The starting design is an antibody Fv that sits against immunity protein Imm1, mostly through its heavy chain (HC), with a little help from its light chain (LC).

Target: MTFRSKETLDAWIEEFQQFGYPLVVKVIPQDGSLGRDTGLVGITMMNAQTVTYIEPDVPGGNTWRITFESRDTDLRLGAGGALALSTELAMVSALCAFLETKSHAFVGEDPADADELRPD

Starting design: VH: DVQLQESGPGLVKPSQSLSLTCTVTGYSITDDFPWNWIRQFPGNELEWMGYISFDGITRYNPSLKSRISITRDTSKNQFFLQLNPVTTEDTATYYCARALLRYKVFDYWGQGTLVTVSA VL: DIKMTQSPSLMSASPGEKVTMTCSASSSASKRYWYQQKPRSSPKPWIYLTSNLVSGVPARFSGSGSGTSYSLTISSMEAEDAATYYCQQSSGSPRTFGAGTKLEIK

This is the structural model for those sequences.
Amino acid sequence: MTFRSKETLDAWIEEFQQFGYPLVVKVIPQDGSLGRDTGLVGITMMNAQTVTYIEPDVPGGNTWRITFESRDTDLRLGAGGALALSTELAMVSALCAFLETKSHAFVGEDPADADELRPD
Amino acid sequence: DVQLQESGPGLVKPSQSLSLTCTVTGYSITDDFPWNWIRQFPGNELEWMGYISFDGITRYNPSLKSRISITRDTSKNQFFLQLNPVTTEDTATYYCARALLRYKVFDYWGQGTLVTVSA
Amino acid sequence: DIKMTQSPSLMSASPGEKVTMTCSASSSASKRYWYQQKPRSSPKPWIYLTSNLVSGVPARFSGSGSGTSYSLTISSMEAEDAATYYCQQSSGSPRTFGAGTKLEIK
């Protein structure tokens, strides 16, 4: 299974951010407390109050999926807010596609080699 | 190492407010994960109370929604529980805990603090 | 709410015995977990996503299940395995726990 370290994902995010998208993103590592796994990309949505992140669809896979978690309350927007959300979603889509492109090109780390990076 | 530590008064009177602090060391509360409050009643039943996420979004157990507030102070790397008003049924050991975002497992827990609600 | 029913509430096992405890959810829950708790200690994650051992959990532990039912198994009981085990789900809101299975050493 292909493992992508926090350093690898950070480098991909830095590359994406050079395109000038005003998207607030961060890598959230998933390795360590449960063993080794590819991290995910957290997104601070400015126009939706929902926990949002992008992760591989399956472990080691090259397809990424965007999760918008459920809310406790309704999202209510005016026309301007809806337009801003639409623009934000386009940027999130672009990031997801970028991560897929980088993943297809990435020769992953061998699980045995990656064990040295796992926090205990 | 990530460490969580609960603090606050151990005794609260009915109808008053319960306020607890979780101090996190070894990790920034803004960087990675939902930060949760979980309580354990004297009969050992566990109840998830709610969380505050890395982006400041909160989510609460519907059973507590009218009484609970979870907030944070990122400059002190702390997050807080307020439960108001309380009754004797809120007597429990209160834990703060980190959840992983994808897996949603509670991977680090504090030691817990007993809060007794009595007149 | 997804209700988590653990069975049995209390059990004993001699060293070397196979131990199995079960958890039943009131509706299908794919995000299923086990926690181990010893007296005067906080719960510790033990098994995540049904069958994956948390790092440091002995290989004698395993988890399995599908649909609404899943189980924790110890292939050969050791004295340090005496604890209370809680199942937990994060598929629905609120996140809910079972009432626990207390496992004692004979």
């Amino acid at each position: 299974m292909t493992f992508r370290s926090k350093e690898t994902l950070d480098a991909w995010i830095e590359e994406f951010q050079q395109f000038g998208y005003p998207l607030v993103v961060k890598v959230i590592p998933q390795d360590g407390s449960l063993g080794r796994d590819t991290g995910l990309v957290g997104i601070t949505m400015m126009n939706a109050q929902t926990v949002t992140y992008i992760e591989p669809d399956v472990p080691g896979g090259n397809t990424w999926r965007i999760t918008f978690e459920s809310r406790d309350t309704d999202l209510r927007l005016g026309a301007g807010g809806a337009l801003a959300l639409s623009t934000e979603l386009a940027m999130v889509s672009a990031l997801c596609a970028f991560l897929e492109t980088k993943s297809h090109a990435f020769v992953g780390e061998d699980p045995a080699d990656a064990d040295e990076l796992r926090p205990d | 190492d990530v460490q969580l530590q609960e603090s606050g008064p151990g005794l609260v009177k009915p109808s008053q407010s319960l306020s607890l602090t979780c101090t996190v060391t070894g990790y920034s509360i803004t960087d990675d994960f939902p930060w949760n409050w979980i309580r354990q009643f004297p009969g050992n039943e566990l109840e998830w109370m709610g969380y505050i996420s890395f982006d400041g979004i909160t989510r609460y157990n519907p059973s507590l929604k009218s009484r609970i507030s979870i907030t944070r102070d990122t400059s002190k790397n702390q997050f807080f529980l307020q439960l108001n008003p309380v009754t004797t049924e809120d007597t429990a050991t209160y834990y703060c805990a980190r959840a992983l975002l994808r897996y949603k497992v509670f991977d680090y827990w504090g030691q817990g603090t007993l809060v007794t609600v009595s007149a | 709410d997804i209700k988590m029913t653990q069975s049995p509430s209390l059990m004993s096992a001699s060293p070397g015995e196979k131990v199995t405890m079960t958890c039943s959810a009131s509706s299908s829950a794919s995000k299923r977990y086990w926690y181990q708790q010893k007296p005067r200690s906080s719960p510790k994650p033990w098994i995540y996503l049904t069958s994956n051992l948390v790092s440091g959990v002995p290989a004698r532990f395993s988890g399995s299940g599908s649909g609404t039912s899943y189980s924790l198994t110890i292939s050969s009981m050791e004295a340090e395995d005496a604890a209370t085990y809680y199942c937990q789900q994060s598929s629905g809101s609120p996140r809910t726990f079972g009432a626990g299975t207390k496992l004692e050493i004979k």

Numbering runs sequentially along each chain. In CDR-H1, HC D31 forms a salt bridge with target K26. In CDR-H2, HC F54 rests on target I28 and G42. CDR-H3 lays HC L101 against target L40 and Y53, while HC R102 pairs with target D37 and E55, and HC K104 with target E69. Both chains touch target L34.

All structures and binding outcomes here come from computation, and none has been measured. Each candidate is compared with the template, the best design so far.

## Candidate 1: HC R59H and L101I

What happens when HC R59H and L101I enter the starting design?

Prediction: The candidate ranks higher and becomes the template. HC H59 trades arginine's salt bridge with target D72 for a hydrogen bond, and contacts target R71 instead of S70. HC I101 keeps target L40 and Y53 and adds I28. Isoleucine's branching may suit this hydrophobic patch, though either replacement could be responsible.

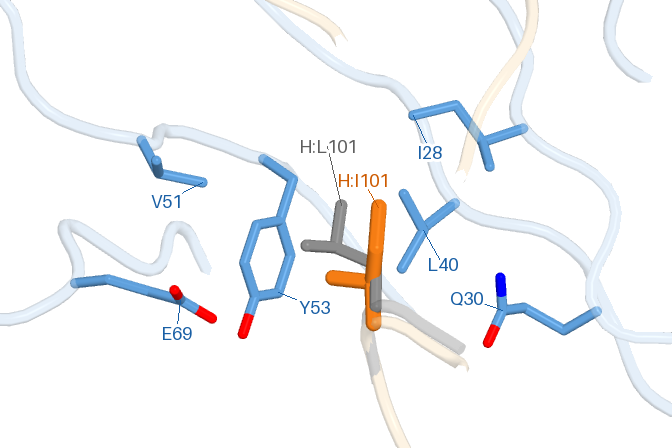
HC L101I, old side chain gray and new orange, with target residues including I28, L40 and Y53 in blue. Here and below, any dashes link polar atoms that lie close in one sampled model; a bond that most other predictions lack is treated as absent in the text.

## Candidate 2: HC F54N and Y60L

How do HC F54N and Y60L fare together?

Prediction: Predicted affinity is lower. HC F54 covered target I28, G42 and V51, whereas the small, polar asparagine finds no lasting partner. HC L60 keeps the backbone hydrogen bond to target D72, making the missing ring the likelier cause.

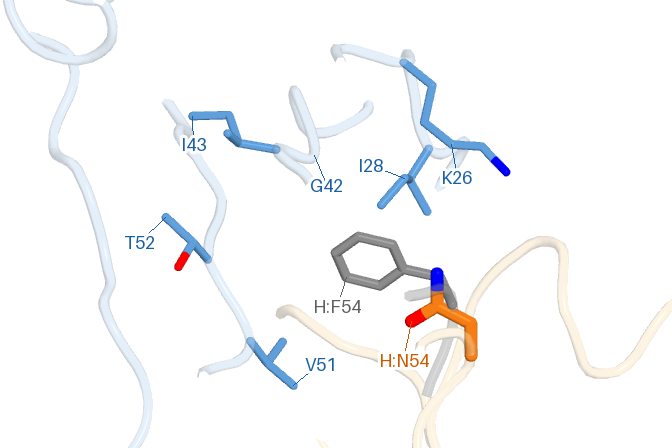
HC F54N beside target I28, G42 and V51.

## Candidate 3: HC D32Y

What does the aromatic replacement HC D32Y do?

Prediction: It ranks lower. The aspartate only grazed target K26 and I28, while tyrosine leans on target P29. However, HC F54 loses target G42 and HC R102 stops packing against target Q30, suggesting that the bulk unsettles its neighbours.

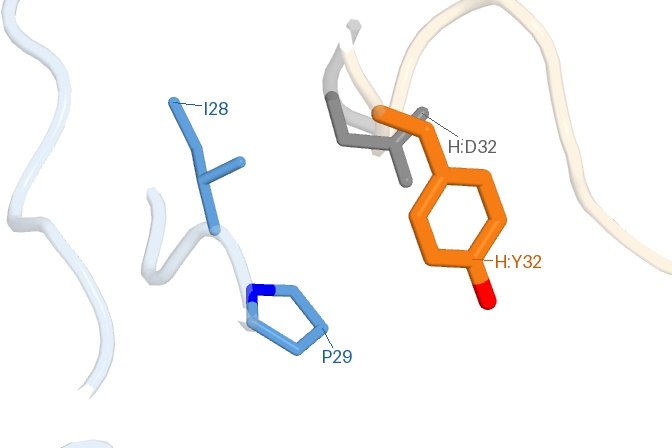
HC D32Y with target I28 and P29.

## Candidate 4: HC D32S and Y103P

Where does pairing HC D32S with Y103P lead?

Prediction: The pair ranks lower than the template. HC S32 meets target I28. HC P103 retains target L34 but, lacking tyrosine's hydroxyl, gives up the hydrogen bond to target D37. Proline may also distort the loop, since HC R102 loses its bond to the target G39 backbone.

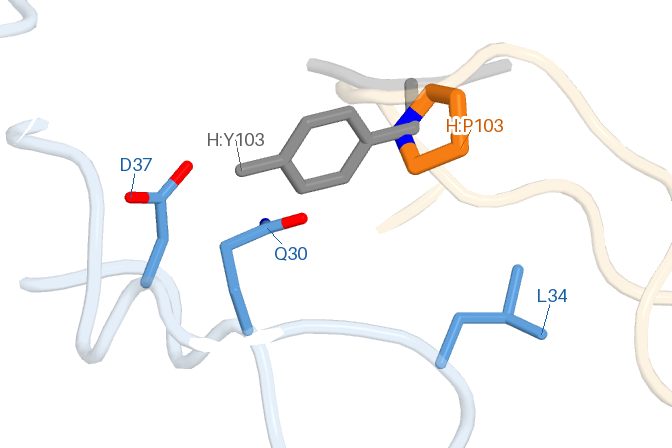
HC Y103P near target Q30, L34 and D37.

## Candidate 5: HC D32E and F54L

Do HC D32E and F54L move the ranking?

Prediction: Predicted affinity is about the same, so the template stays. The longer HC E32 reaches target I28 and forms a salt bridge with target K26, though HC D31 loses its own. HC L54 holds target I28 and V51 but releases G42. Gains and losses may cancel.

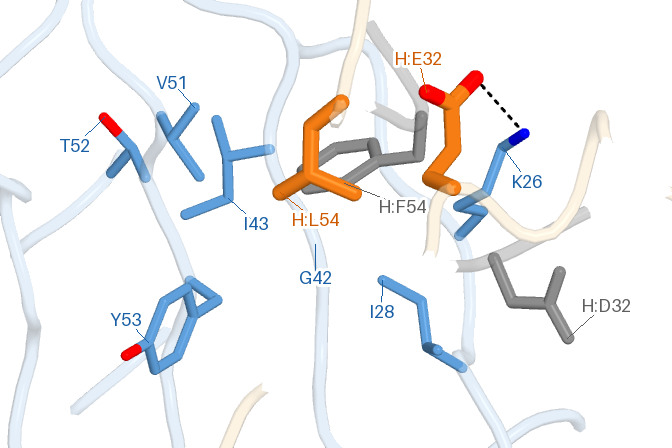
HC F54L and D32E with target K26, I28, G42 and V51.

## Candidate 6: HC D32V and H59V

What comes of two valines, HC D32V and H59V?

Prediction: They lower predicted affinity. HC V32 settles against target I28, but HC V59 merely brushes target S70 and D72. Histidine lay against target R71 and hydrogen-bonded to D72, a polar role that valine's side chain cannot fill.

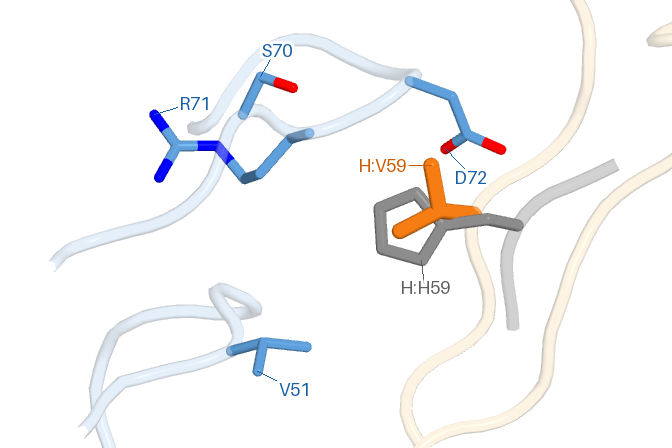
HC H59V beside target S70, R71 and D72.

## Candidate 7: HC D32I and D107Q

How does the design respond to HC D32I and D107Q?

Prediction: It ranks far lower. HC I32 contacts target I28, but the pose shifts and HC F54 leaves target I28 and G42. HC Q107 loses aspartate's hydrogen bond to target S33. Either replacement could drive the rearrangement.

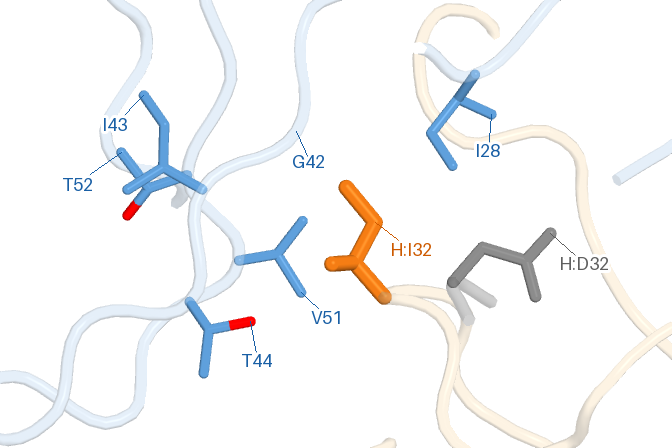
HC D32I near target I28, G42 and T44, with the old binder laid onto the new pose.

## Candidate 8: HC D31E and I101R

What is the effect of HC D31E with I101R?

Prediction: Predicted affinity is much lower. HC E31 has a backbone hydrogen bond to target K26 in place of the salt bridge. HC R101 gains target V51 and a salt bridge with E69, yet both it and HC F54 lose target I28. A charge may fit poorly in this hydrophobic patch.

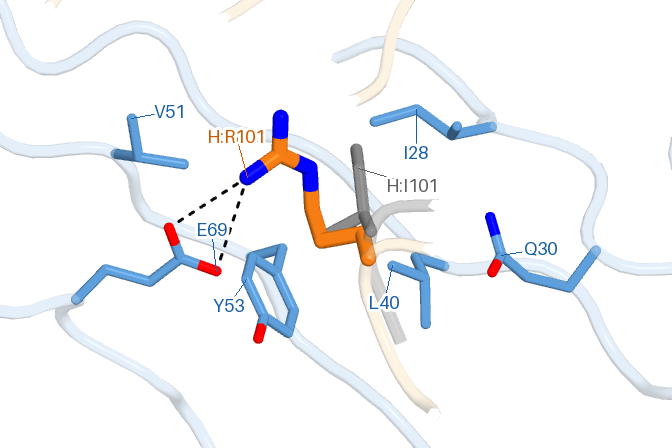
HC I101R among target I28, L40, Y53 and E69.

## Candidate 9: HC I101L and K104Y

What if HC I101L restores the original leucine alongside HC K104Y?

Prediction: This candidate ranks lower. HC L101 exchanges target I28 for V51 and adds a backbone hydrogen bond to target Q30. HC Y104 hydrogen-bonds to target E69, which may not make up for losing lysine's salt bridge there.

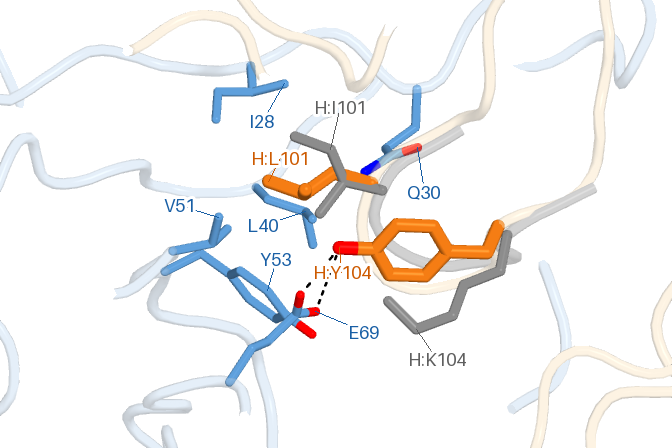
HC I101L and K104Y with target I28, L40, Y53 and E69.

## Candidate 10: HC I101Y and Y103M

How do HC I101Y and Y103M compare with the template?

Prediction: Their predicted affinity is lower. HC Y101 keeps isoleucine's partners, adding target V51 and a backbone hydrogen bond to Y53. HC M103, however, only skims target L34 and D37, without tyrosine's hydrogen bond, and HC R102 loses target Q30 and T38. These losses plausibly outweigh the gains.

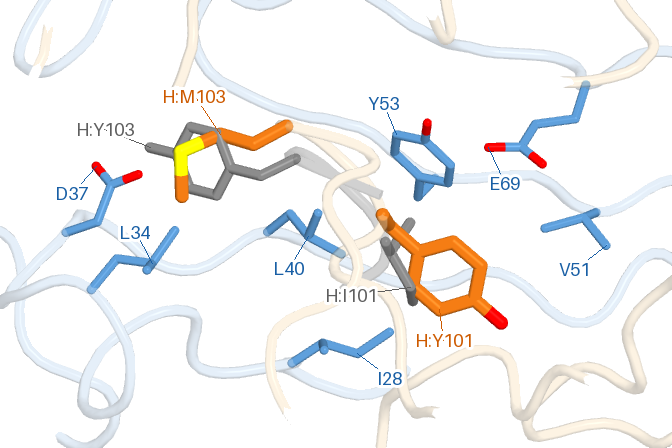
HC I101Y and Y103M with target L34, D37, L40 and Y53.

## Candidate 11: LC Y48F

Does removing a framework hydroxyl through LC Y48F matter?

Prediction: The design ranks lower. The ring still rests on target L34 and now meets P119 too. Farther away, HC F33 gains target I28 while HC F54 loses target G42. The contacts offer no clear explanation.

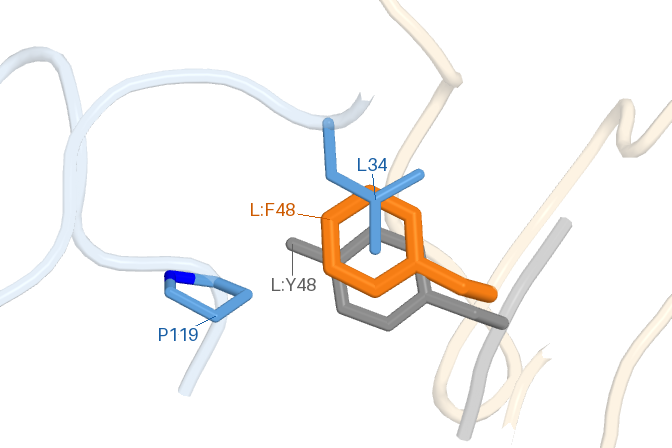
LC Y48F beside target L34 and P119.

## Candidate 12: HC I29E

What follows when HC I29E adds a charge to CDR-H1?

Prediction: Predicted affinity is higher, and the replacement joins the template. Isoleucine had no stable target contact, and glutamate only grazes target K6. Nearby, HC D32 gains a salt bridge with target K26 as HC T30 loses its backbone bond to that lysine. A more acidic loop may complement these positive charges.

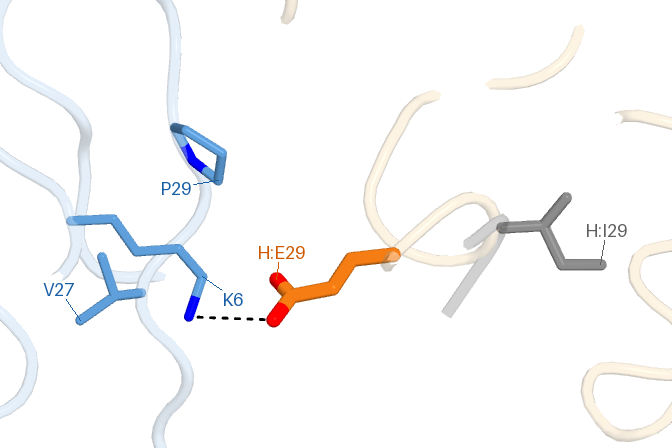
HC I29E near target K6, V27 and P29, with the old binder laid onto the new pose.

## Candidate 13: HC T30I and D55S

Where do HC T30I and D55S place the design?

Prediction: It ranks higher, and both replacements carry forward. Neither residue at HC position 30 steadily touches the target, and HC S55 contacts target T44 just as aspartate did. HC D31 gains a backbone hydrogen bond to target K26, hinting at a better-seated loop, but the contacts explain little else.

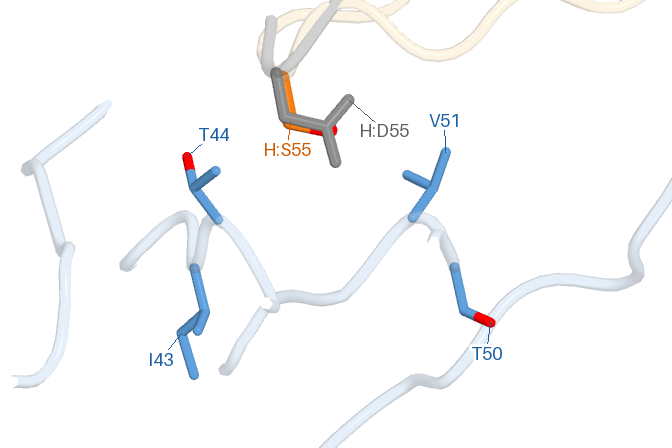
HC D55S beside target I43, T44, T50 and V51.

## Candidate 14: HC F54L

What does HC F54L do on its own?

Prediction: Predicted affinity is far lower. Phenylalanine spanned target I28, G42, V51 and Y53, but leucine keeps only V51, and HC D31, S55 and I57 also lose contacts. The ring appears important in this template. Candidate 5 tolerated leucine, perhaps because HC D32E or the earlier template let it keep target I28.

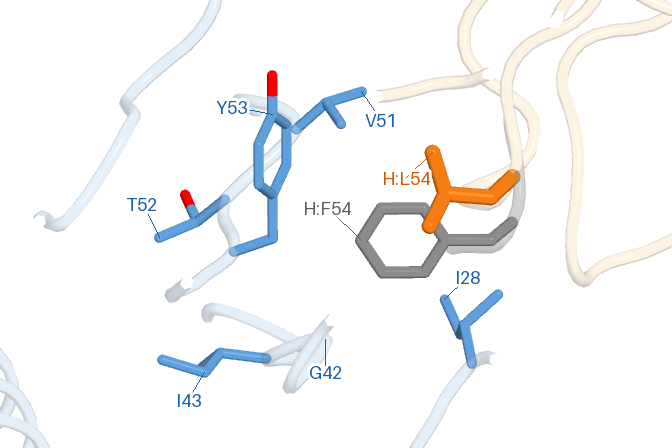
HC F54L among target I28, G42, V51 and Y53.

## Candidate 15: HC Y60E and R102K

How does HC Y60E combine with R102K?

Prediction: The combination ranks lower. HC E60 keeps the backbone bond to target D72 but brings a like charge close to it. HC K102 still pairs with target D37, yet loses target E55 and the backbones of T38 and G39. Lysine probably cannot reproduce arginine's branched hydrogen bonding, though either replacement could contribute.

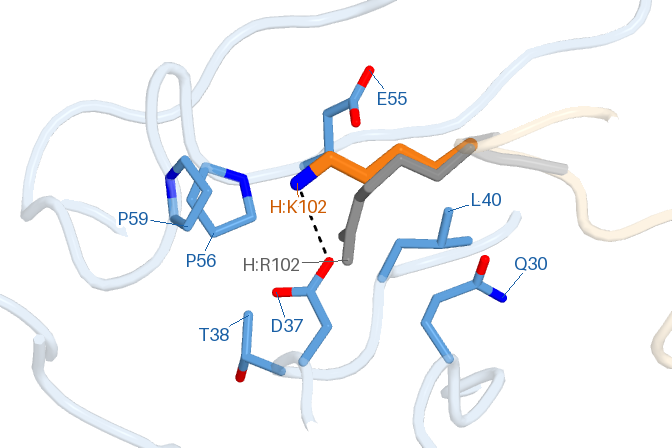
HC R102K with target Q30, D37, T38 and E55.

## Candidate 16: HC F54L and Y108T

What happens when HC Y108T accompanies F54L?

Prediction: The candidate ranks far lower than the template. HC L54 again retains only target V51, and HC T108 loses tyrosine's contact with target S33. Since HC F54L alone produces a large drop, the effect of HC Y108T is unclear.

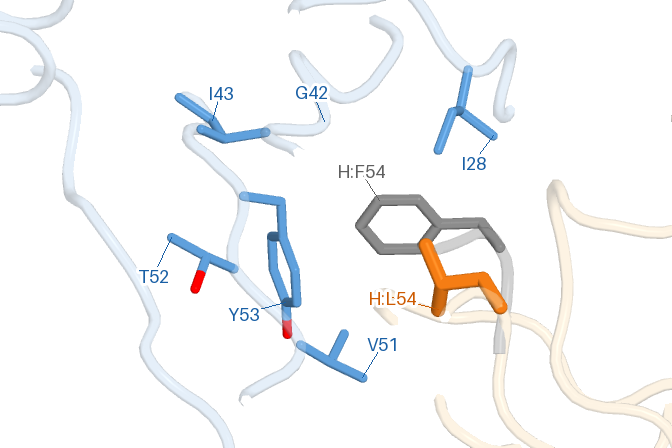
HC F54L near target I28, G42, V51 and Y53.

## What the predictions favor

The best design overall is candidate 13, carrying HC I29E, T30I, D55S, R59H and L101I. It ranks far higher than the start, and its interface is predicted with confidence.

Final design: VH: DVQLQESGPGLVKPSQSLSLTCTVTGYSEIDDFPWNWIRQFPGNELEWMGYISFSGITHYNPSLKSRISITRDTSKNQFFLQLNPVTTEDTATYYCARALIRYKVFDYWGQGTLVTVSA VL: DIKMTQSPSLMSASPGEKVTMTCSASSSASKRYWYQQKPRSSPKPWIYLTSNLVSGVPARFSGSGSGTSYSLTISSMEAEDAATYYCQQSSGSPRTFGAGTKLEIK

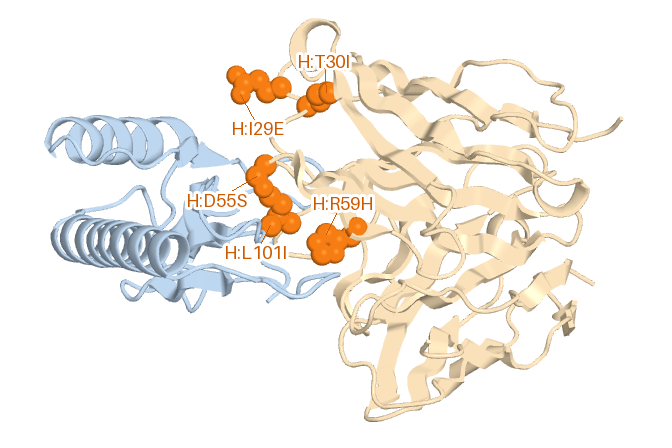
The whole final complex, with the target pale blue, the binder pale orange and side chains that differ from the start as orange spheres.

The predictions favor hydrophobic cover for the target strands around I28, L40, V51 and Y53, supplied by an aromatic HC F54 and a branched HC I101. Around that patch they favor matched polar partners: an acidic CDR-H1, including HC E29, D31 and D32, near target K6 and K26; HC H59 for target D72; HC R102 and Y103 for target D37; HC K104 for target E69; and HC D107 for target S33.

They disfavor shrinking HC F54 in the final design, placing a bulky ring at HC position 32 and removing the hydroxyl of LC Y48. A charge at HC position 101, an acid beside target D72 and a thinner CDR-H3 polar network also look worth avoiding, although that evidence comes only from paired replacements.